Client: The target is a DUF4276 family protein from Candidatus Marsarchaeota group 2: MKSIQIISEDIYGCDFFKEVAHRINREVRVFCNSAQAWSPKRGRIFAASNADLVIVCIDADARDPEGVEREQLKIIKRSARSEQDVEKRLKIVVFSYEAEEWIIASMKLKISGDKPSEVLRGKMGYEKKDLPKYAPHLDFNVLREMSVRSFIEFEKAVKDP

The starting design is a 63-residue minibinder: MTEEFRIYSQLFLFALRRKYGNDNLEAFKKGGRLWVRIAGREFKPYTLAQMKAKYLEWARRNQ

Structure prediction before any mutation:
């Protein structure tokens, strides 16, 4: 049985990503630890994990996703045992703004420059603690059809750890 | 209003927005009910029990 370690900003993200991962692949064992986006702790979690794959989830908050990925990679590499281990096991999944973009897309809402969680708050009364409640209701077909990059990369990683 | 009402109003609205389109719904909370207007029709009130039942039916069909 393959194992996946997820690193998320907080416990709500952890509960959310674990459930989404299990919807994608029921044959994987999923662990999640939370650490703030730019904390060195993320590198230590990577280095300490024996999982076959480590998925690091990070919000770009409308910044350049490639730049955000490079900076996150630097944090991970500081604690990594080798570059081969990073190449073999690490996948960084960058959200254009935040993970709620998957909910926005699943509702077929127009993807704008607005912060997804604020859009959901205005339309639905959404609060951050509600994030895991939406995991069963993500529409994977819509996410694929709209080519939501963060979901495509997360799904690919989870399908083939 | 209860935590259960808050959550199911969100989930019910999620289902309705998926069914009828985001531009075709208006909603507000009043008197312990969620008042919803679909496609310009009159606002109709929904209790917690109604929202929960309709959402769970929708969720079952859209697994």
């Amino acid at each position: 049985m393959k194992s996946i370690q997820i690193i998320s900003e907080d416990i709500y993200g952890c509960d959310f990503f674990k459930e989404v991962a299990h919807r994608i692949n029921r044959e994987v064992r999923v662990f999640c630890n939370s650490a703030q986006a730019w904390s060195p702790k993320r590198g230590r979690i990577f280095a300490a994990s024996n999982a076959d794959l480590v998925i690091v989830c990070i919000d770009a908050d409308a910044r350049d996703p490639e730049g955000v990925e490079r900076e996150q990679l630097k944090i991970i590499k500081r604690s990594a045992r080798s570059e081969q281990d990073v190449e073999k096991r690490l996948k960084i999944v960058v959200f254009s703004y935040e993970a709620e973009e998957w909910i926005i897309a699943s509702m077929k809402l127009k993807i704008s420059g607005d912060k997804p969680s604020e859009v959901l708050r205005g339309k639905m009364g959404y609060e951050k603690k509600d994030l895991p409640k939406y995991a069963p209701h993500l529409d994977f077909n819509v996410l694929r059809e709209m080519s939501v990059r963060s979901f495509i990369e997360f799904e690919k990683a989870v399908k083939d750890p | 209003m209860t935590e259960e009402f808050r959550i199911y109003s969100q989930l019910f609205l999620f289902a309705l927005r998926r069914k009828y389109g985001n531009d075709n719904l208006e909603a507000f909370k009043k008197g312990g009910r969620l008042w919803v207007r679909i496609a310009g029709r009159e606002f109709k009130p929904y209790t917690l029990a109604q929202m929960k039942a309709k959402y769970l039916e929708w969720a079952r069909r859209n697994q």

How does it sit?

Consultant: All the structures and binding effects here are computed, not measured. The residues I number above 100 are the target's, and the rest are the binder's.

The binder's first helix makes most of the contacts. Glu3 forms a salt bridge with Lys129, and Arg6 with Glu127 and Asp130. Gln10 hydrogen-bonds to Asp130, Tyr134 and the Gly125 backbone. Leu13 rests on Met124, and Phe14 on Met107, Tyr134 and His137. Arg17 and Arg18 both touch Met107. Beyond that helix, Asn22 meets the target's backbone, and Tyr55 hydrogen-bonds to His137.

Client: Take R17A/R18N. Is binding up, down or flat?

Consultant: Arg17 lies against Met107 and the similarly charged Lys123, while Arg18 pairs with Asp139 near Lys108. Predicted binding goes up sharply, making this the working design. Ala17 still touches Met107, and Asn18 hydrogen-bonds to Asp139, Lys108 and the Ser106 backbone. Phe14 gains Ile103 and Ser106. Less crowding and repulsion may let the helix settle, though neither swap can be credited alone.

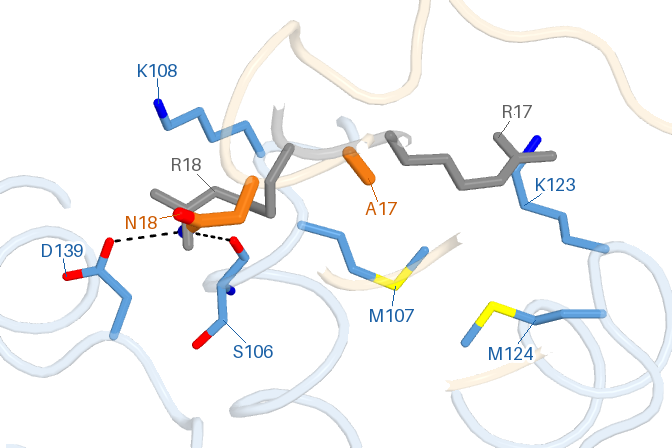
R17A/R18N near target Met107, Lys123 and Asp139, with old side chains gray, new ones orange and target residues blue. Dashes in these pictures mark polar contacts in a single prediction; the discussion ignores those that don't recur across predictions.

Client: Any binding penalty from R6E/G21V?

Consultant: Arg6 pairs with Glu127 and Asp130, and Gly21, in a loop, grazes Met107 and Lys108. Yes, a large predicted penalty. No reliable pose emerges, so the new contacts are unknown. Glutamate probably repels the two acids, and valine may also strain the loop.

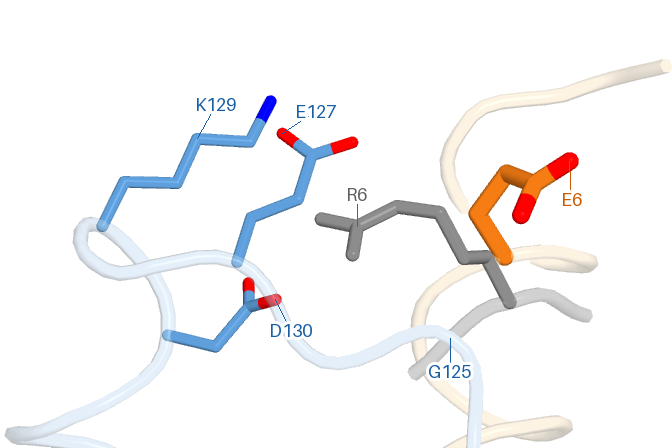
R6E beside target Glu127, Lys129 and Asp130.

Client: With Q10F, would the complex be more or less stable?

Consultant: Gln10 touches Met124 and hydrogen-bonds to Asp130 and Tyr134. The modelled complex is far less stable, with no dependable pose. Phenylalanine can make neither hydrogen bond, and its ring may be too bulky here.

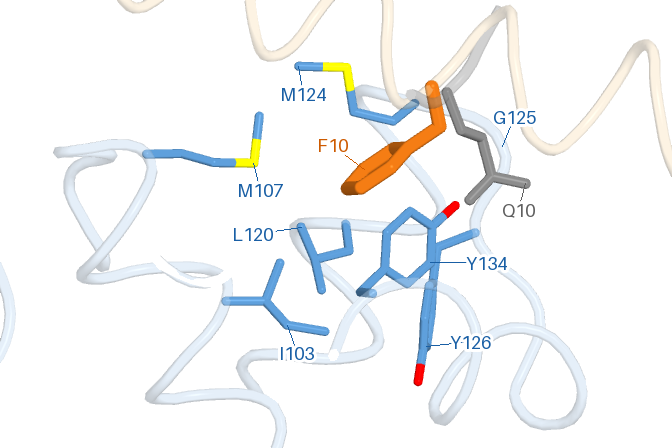
Q10F among target Met107, Met124 and Tyr134.

Client: Up, down or flat for the R6N/A17M variant?

Consultant: Arg6 holds the two target acids, and Ala17 sits against Met107. Far down, by prediction, and the binder can't be placed with confidence. Neutral asparagine gives up the salt bridges, while methionine may crowd the space that alanine fits.

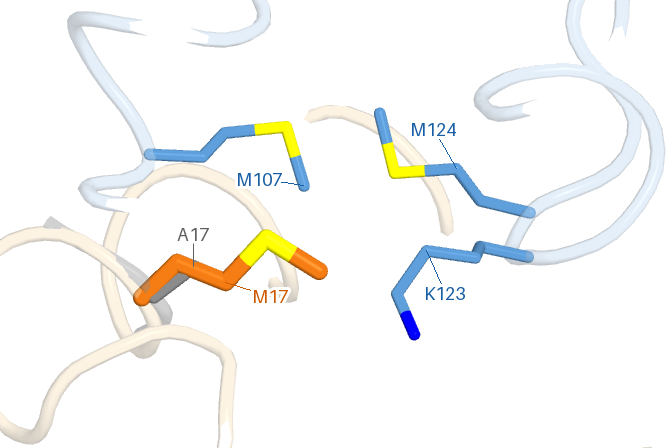
A17M near target Met107, Lys123 and Met124, with the variant laid onto the earlier design's pose.

Client: Does F14I/D23K carry a penalty?

Consultant: Phe14 nestles among Ile103, Ser106, Met107, Tyr134 and His137, whereas Asp23 has no steady partner. Yes, binding is predicted to weaken. The pose shifts, with Ile14 keeping Met107 and Tyr134 but otherwise meeting Leu109, Leu120 and Met124. Lys23 only brushes Lys123. A branched side chain probably fills the ring's place poorly, though the added positive charge may contribute.

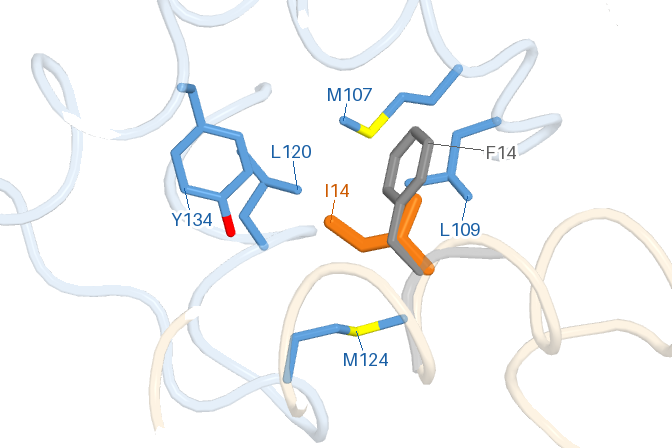
F14I among target Met107, Leu109, Leu120, Met124 and Tyr134, with the old binder laid onto the new pose.

Client: Would Q10F/W58A make the complex more or less stable?

Consultant: Gln10 bonds to Asp130 and Tyr134, and Trp58, on the second helix, leans on His137. Much less stable in the prediction, with no trustworthy pose. Q10F is already very costly alone, so this says little about trimming Trp58.

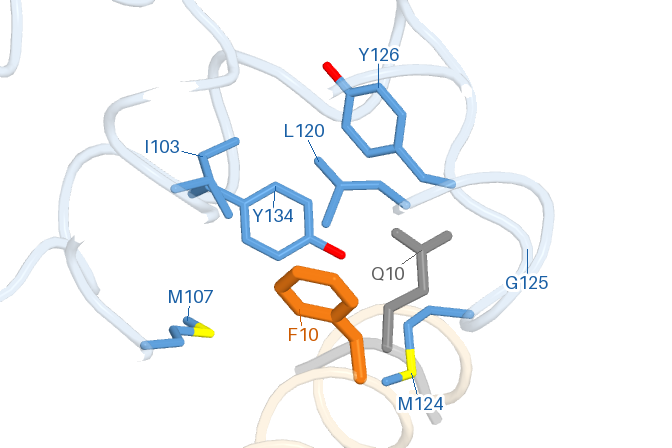
Q10F with target Met124, Tyr126 and Tyr134.

Client: And Q10F/W58H: up, down or flat?

Consultant: The same Gln10 hydrogen bonds and Trp58 contact with His137 are at stake. Computed binding is far down, again without a settled pose. Keeping a ring at position 58 doesn't rescue the variant, which suggests Q10F is the shared problem.

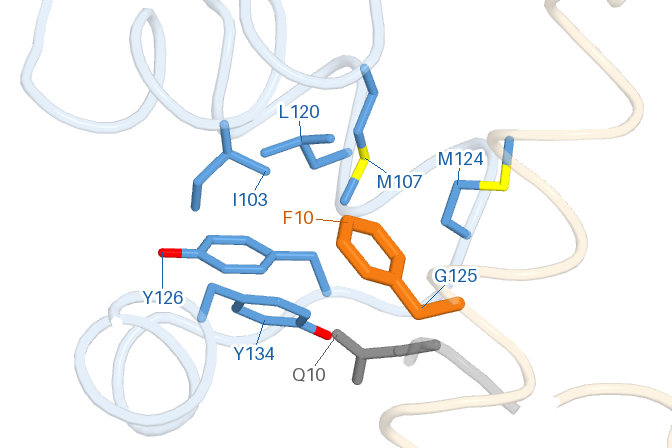
Q10F near target Ile103, Leu120 and Tyr134.

Client: Is there a binding cost to K19Y/N22I?

Consultant: Lys19 skims Lys108. Asn22 touches Leu109 and Lys123 and shares a backbone hydrogen bond with Met107. Yes, a heavy predicted cost. Tyr19 finds no lasting partner, and Ile22 lies on Lys123 and Met124. The binder shifts, separating Phe14 from His137 and Ala17 from Met107. Isoleucine may reshape the loop and dislodge the helix, but its effect isn't isolated.

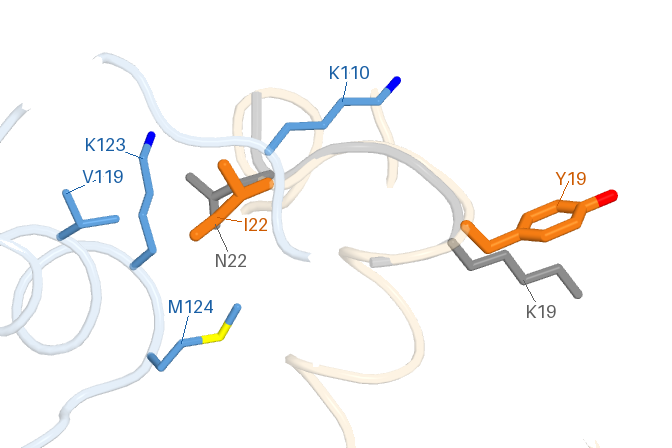
K19Y/N22I near target Lys110, Lys123 and Met124, with the old binder laid onto the new pose.

Client: If Q10W/A17Y went in, would stability rise or fall?

Consultant: Gln10 contacts Met124, Asp130 and Tyr134, and Ala17 contacts Met107. Predicted stability falls steeply, and no pose is convincing. Two large rings on the contact face probably hold the helix off the target, besides sacrificing glutamine's hydrogen bonds.

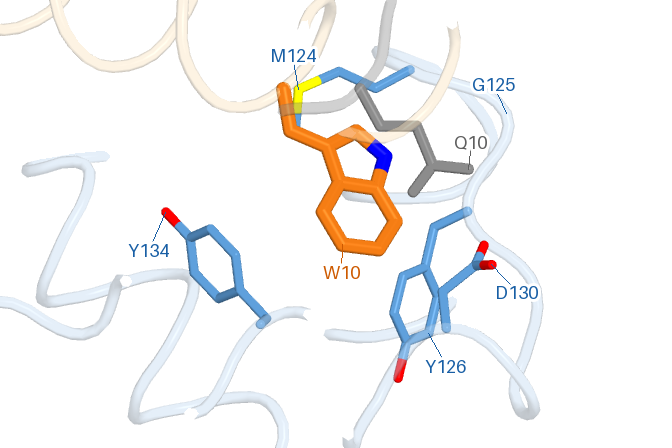
Q10W beside target Met124, Asp130 and Tyr134.

Client: Does A17V/D23L send binding up, down or nowhere?

Consultant: Ala17 rests on Met107, and Asp23 makes no consistent contact. Well down, as modelled. Val17 reaches Met107 and Leu109, while Leu23 stays unengaged. The pose moves, parting Phe14 from Tyr134 and Glu3 from Lys129. Even valine may be too large at position 17, although leucine could also disturb the loop.

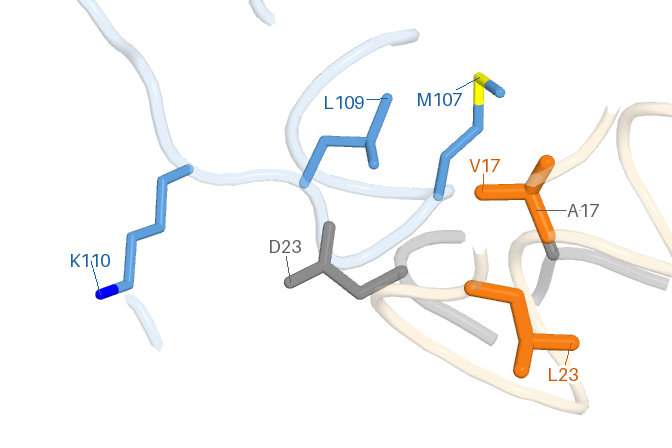
A17V/D23L near target Met107, Leu109 and Lys110.

Client: Any penalty from A27S?

Consultant: Ala27 sits on a strand with no regular target contact. None is predicted, and no bonus either. Ser27 is equally uninvolved, which probably explains it. The working design stays as it is.

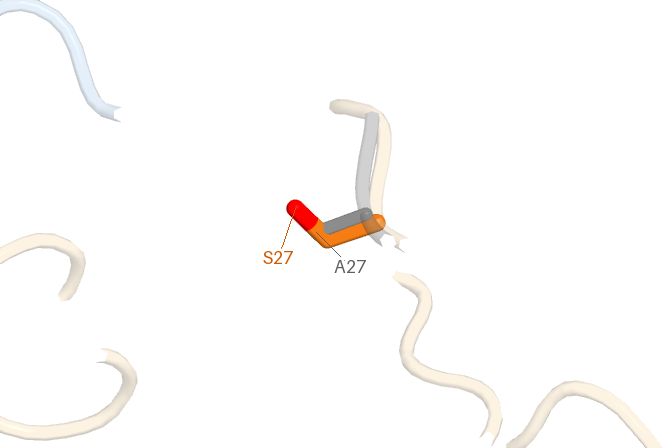
A27S, with no target residue close enough to be drawn.

Client: More stable or less with R6D/Q10V?

Consultant: Arg6 and Gln10 both engage Asp130, with Glu127 and Tyr134 as their other polar partners. The complex is expected to be far less stable, and its pose is uncertain. Aspartate would face two acids, and valine's side chain can't hydrogen-bond, so both swaps plausibly hurt.

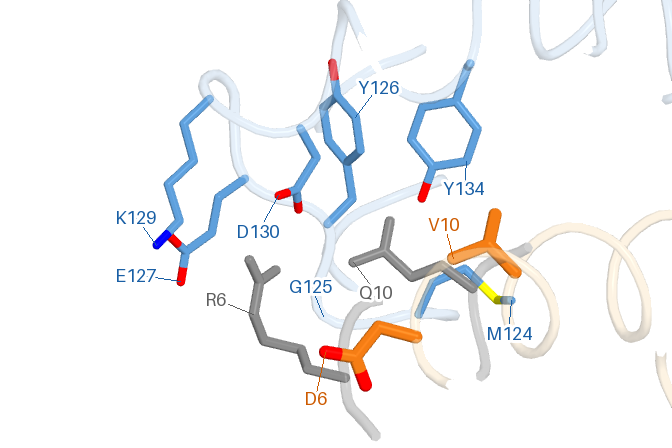
R6D/Q10V beside target Glu127, Asp130 and Tyr134.

Client: How about L11Y/G21A: up, down or flat?

Consultant: Leu11 lightly touches Lys133 and Tyr134, as Gly21 does Met107 and Lys108. Predicted binding is sharply down. Tyr11 bonds to the Lys133 backbone and meets His137, and Ala21 presses on Lys108. However, Asn22 loses its backbone bond to Met107, and Glu3 trades Lys129 for Lys133. The loop may need glycine at 21, but neither swap there comes alone.

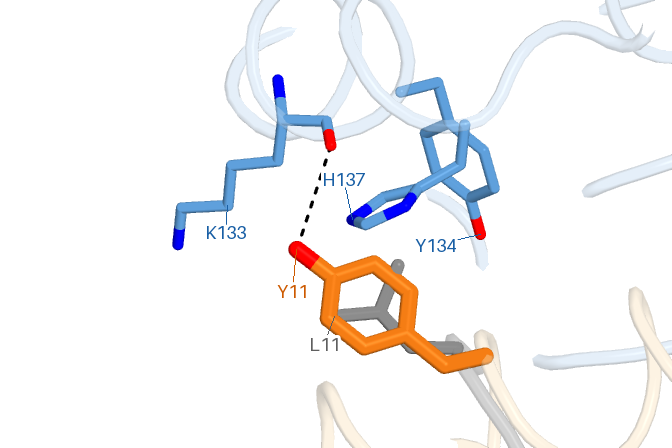
L11Y beside target Lys133, Tyr134 and His137.

Client: Does N22G bring a penalty?

Consultant: Asn22 lies against Leu109 and Lys123, its backbone bonded to Met107. None; it's a predicted bonus, and the swap joins the working design. Gly22 keeps the backbone bond, while Asp23 now touches Leu109 and hydrogen-bonds to the Lys110 backbone. Glycine's flexibility probably lets the loop fit more comfortably.

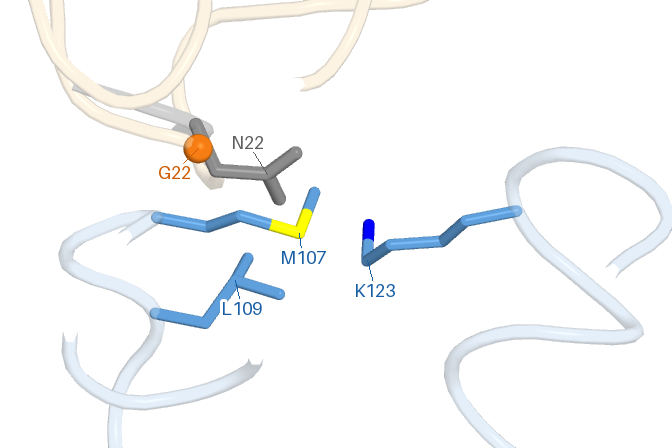
N22G near target Met107, Leu109 and Lys123.

Client: Would N18R/D23E leave the complex more or less stable?

Consultant: Asn18 bonds to Ser106, Lys108 and Asp139, and Asp23 meets Leu109 and Lys110. More stable, by prediction, so both swaps enter the working design. Arg18 restores the salt bridge with Asp139, keeps a backbone bond to Lys108 and bonds to the His137 backbone. Glu23 only skims Lys108 and Leu109. The salt bridge is the likelier cause, though the two swaps aren't separated.

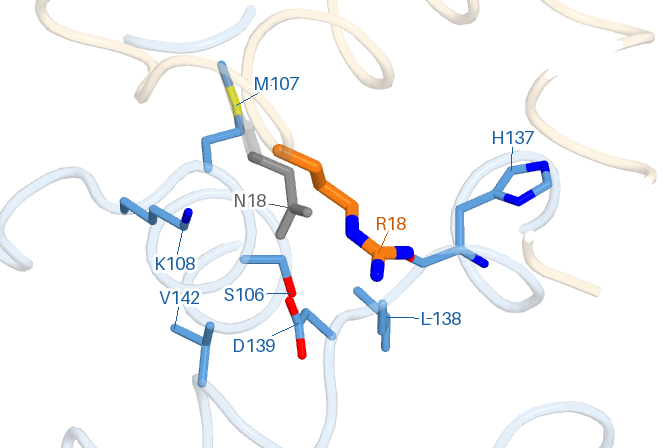
N18R among target Ser106, Lys108, His137 and Asp139.

Client: Is binding up, down or flat with Q10M/L13A?

Consultant: Gln10 and Leu13 both touch Met124, and Gln10 bonds to Asp130 and Tyr134. Far down in the prediction. Met10 lies against Asp130, Lys133 and Tyr134 without those hydrogen bonds, and Ala13 still reaches Met124. Packing seems a poor substitute for glutamine's amide, though shrinking Leu13 may cost something too.

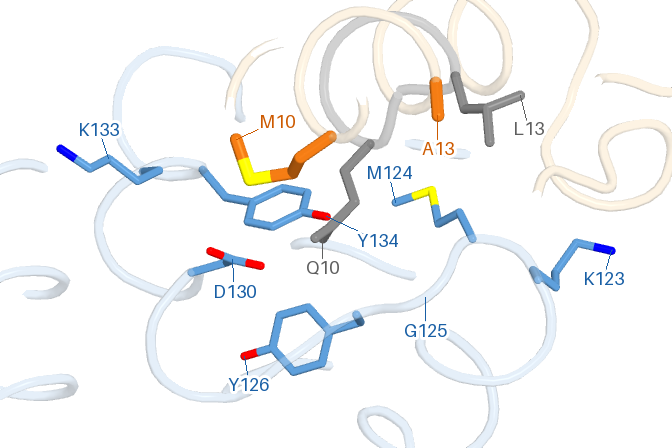
Q10M/L13A near target Met124, Asp130, Lys133 and Tyr134.

Client: Which variant ranks highest overall?

Consultant: The one carrying R17A/N22G/D23E, with position 18 back to arginine. It has a confidently modelled interface and is predicted to bind far better than the start.

Its sequence is: MTEEFRIYSQLFLFALARKYGGENLEAFKKGGRLWVRIAGREFKPYTLAQMKAKYLEWARRNQ

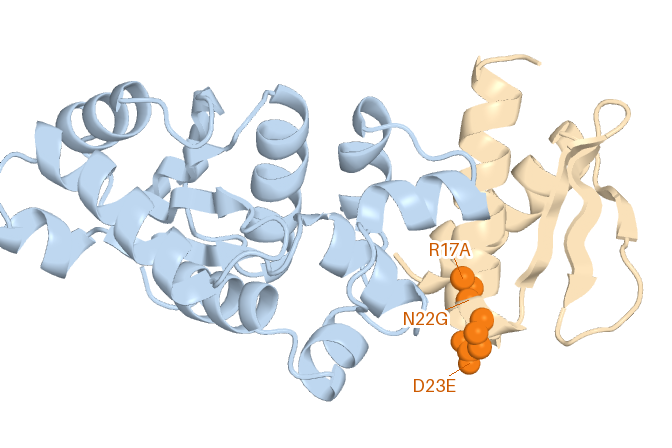
The whole final complex, with the target pale blue, the binder pale orange and side chains that differ from the start as orange spheres.

Client: So what does this target want from a binder?

Consultant: The predictions favor a helix with polar anchors on either side of a hydrophobic center. On one side, Arg6 supplies positive charge for Glu127 and Asp130, and Gln10 an amide for Asp130 and Tyr134. In the center, aromatic Phe14 fills the patch around Met107 and Tyr134, Leu13 covers Met124, and small Ala17 fits against Met107. On the other side, Arg18 pairs with Asp139, and Gly22 brings the loop's backbone to Met107. Glu3 adds a salt bridge to Lys129, while Tyr55 and Trp58 rest on His137.

They disfavor variants that lose the positive charge at 6, put a hydrophobic residue at 10, remove the ring at 14, or add bulk at 17, 21 or 22. Most of that evidence comes from paired swaps, so the firmest lessons are glutamine over phenylalanine at 10 and glycine over asparagine at 22.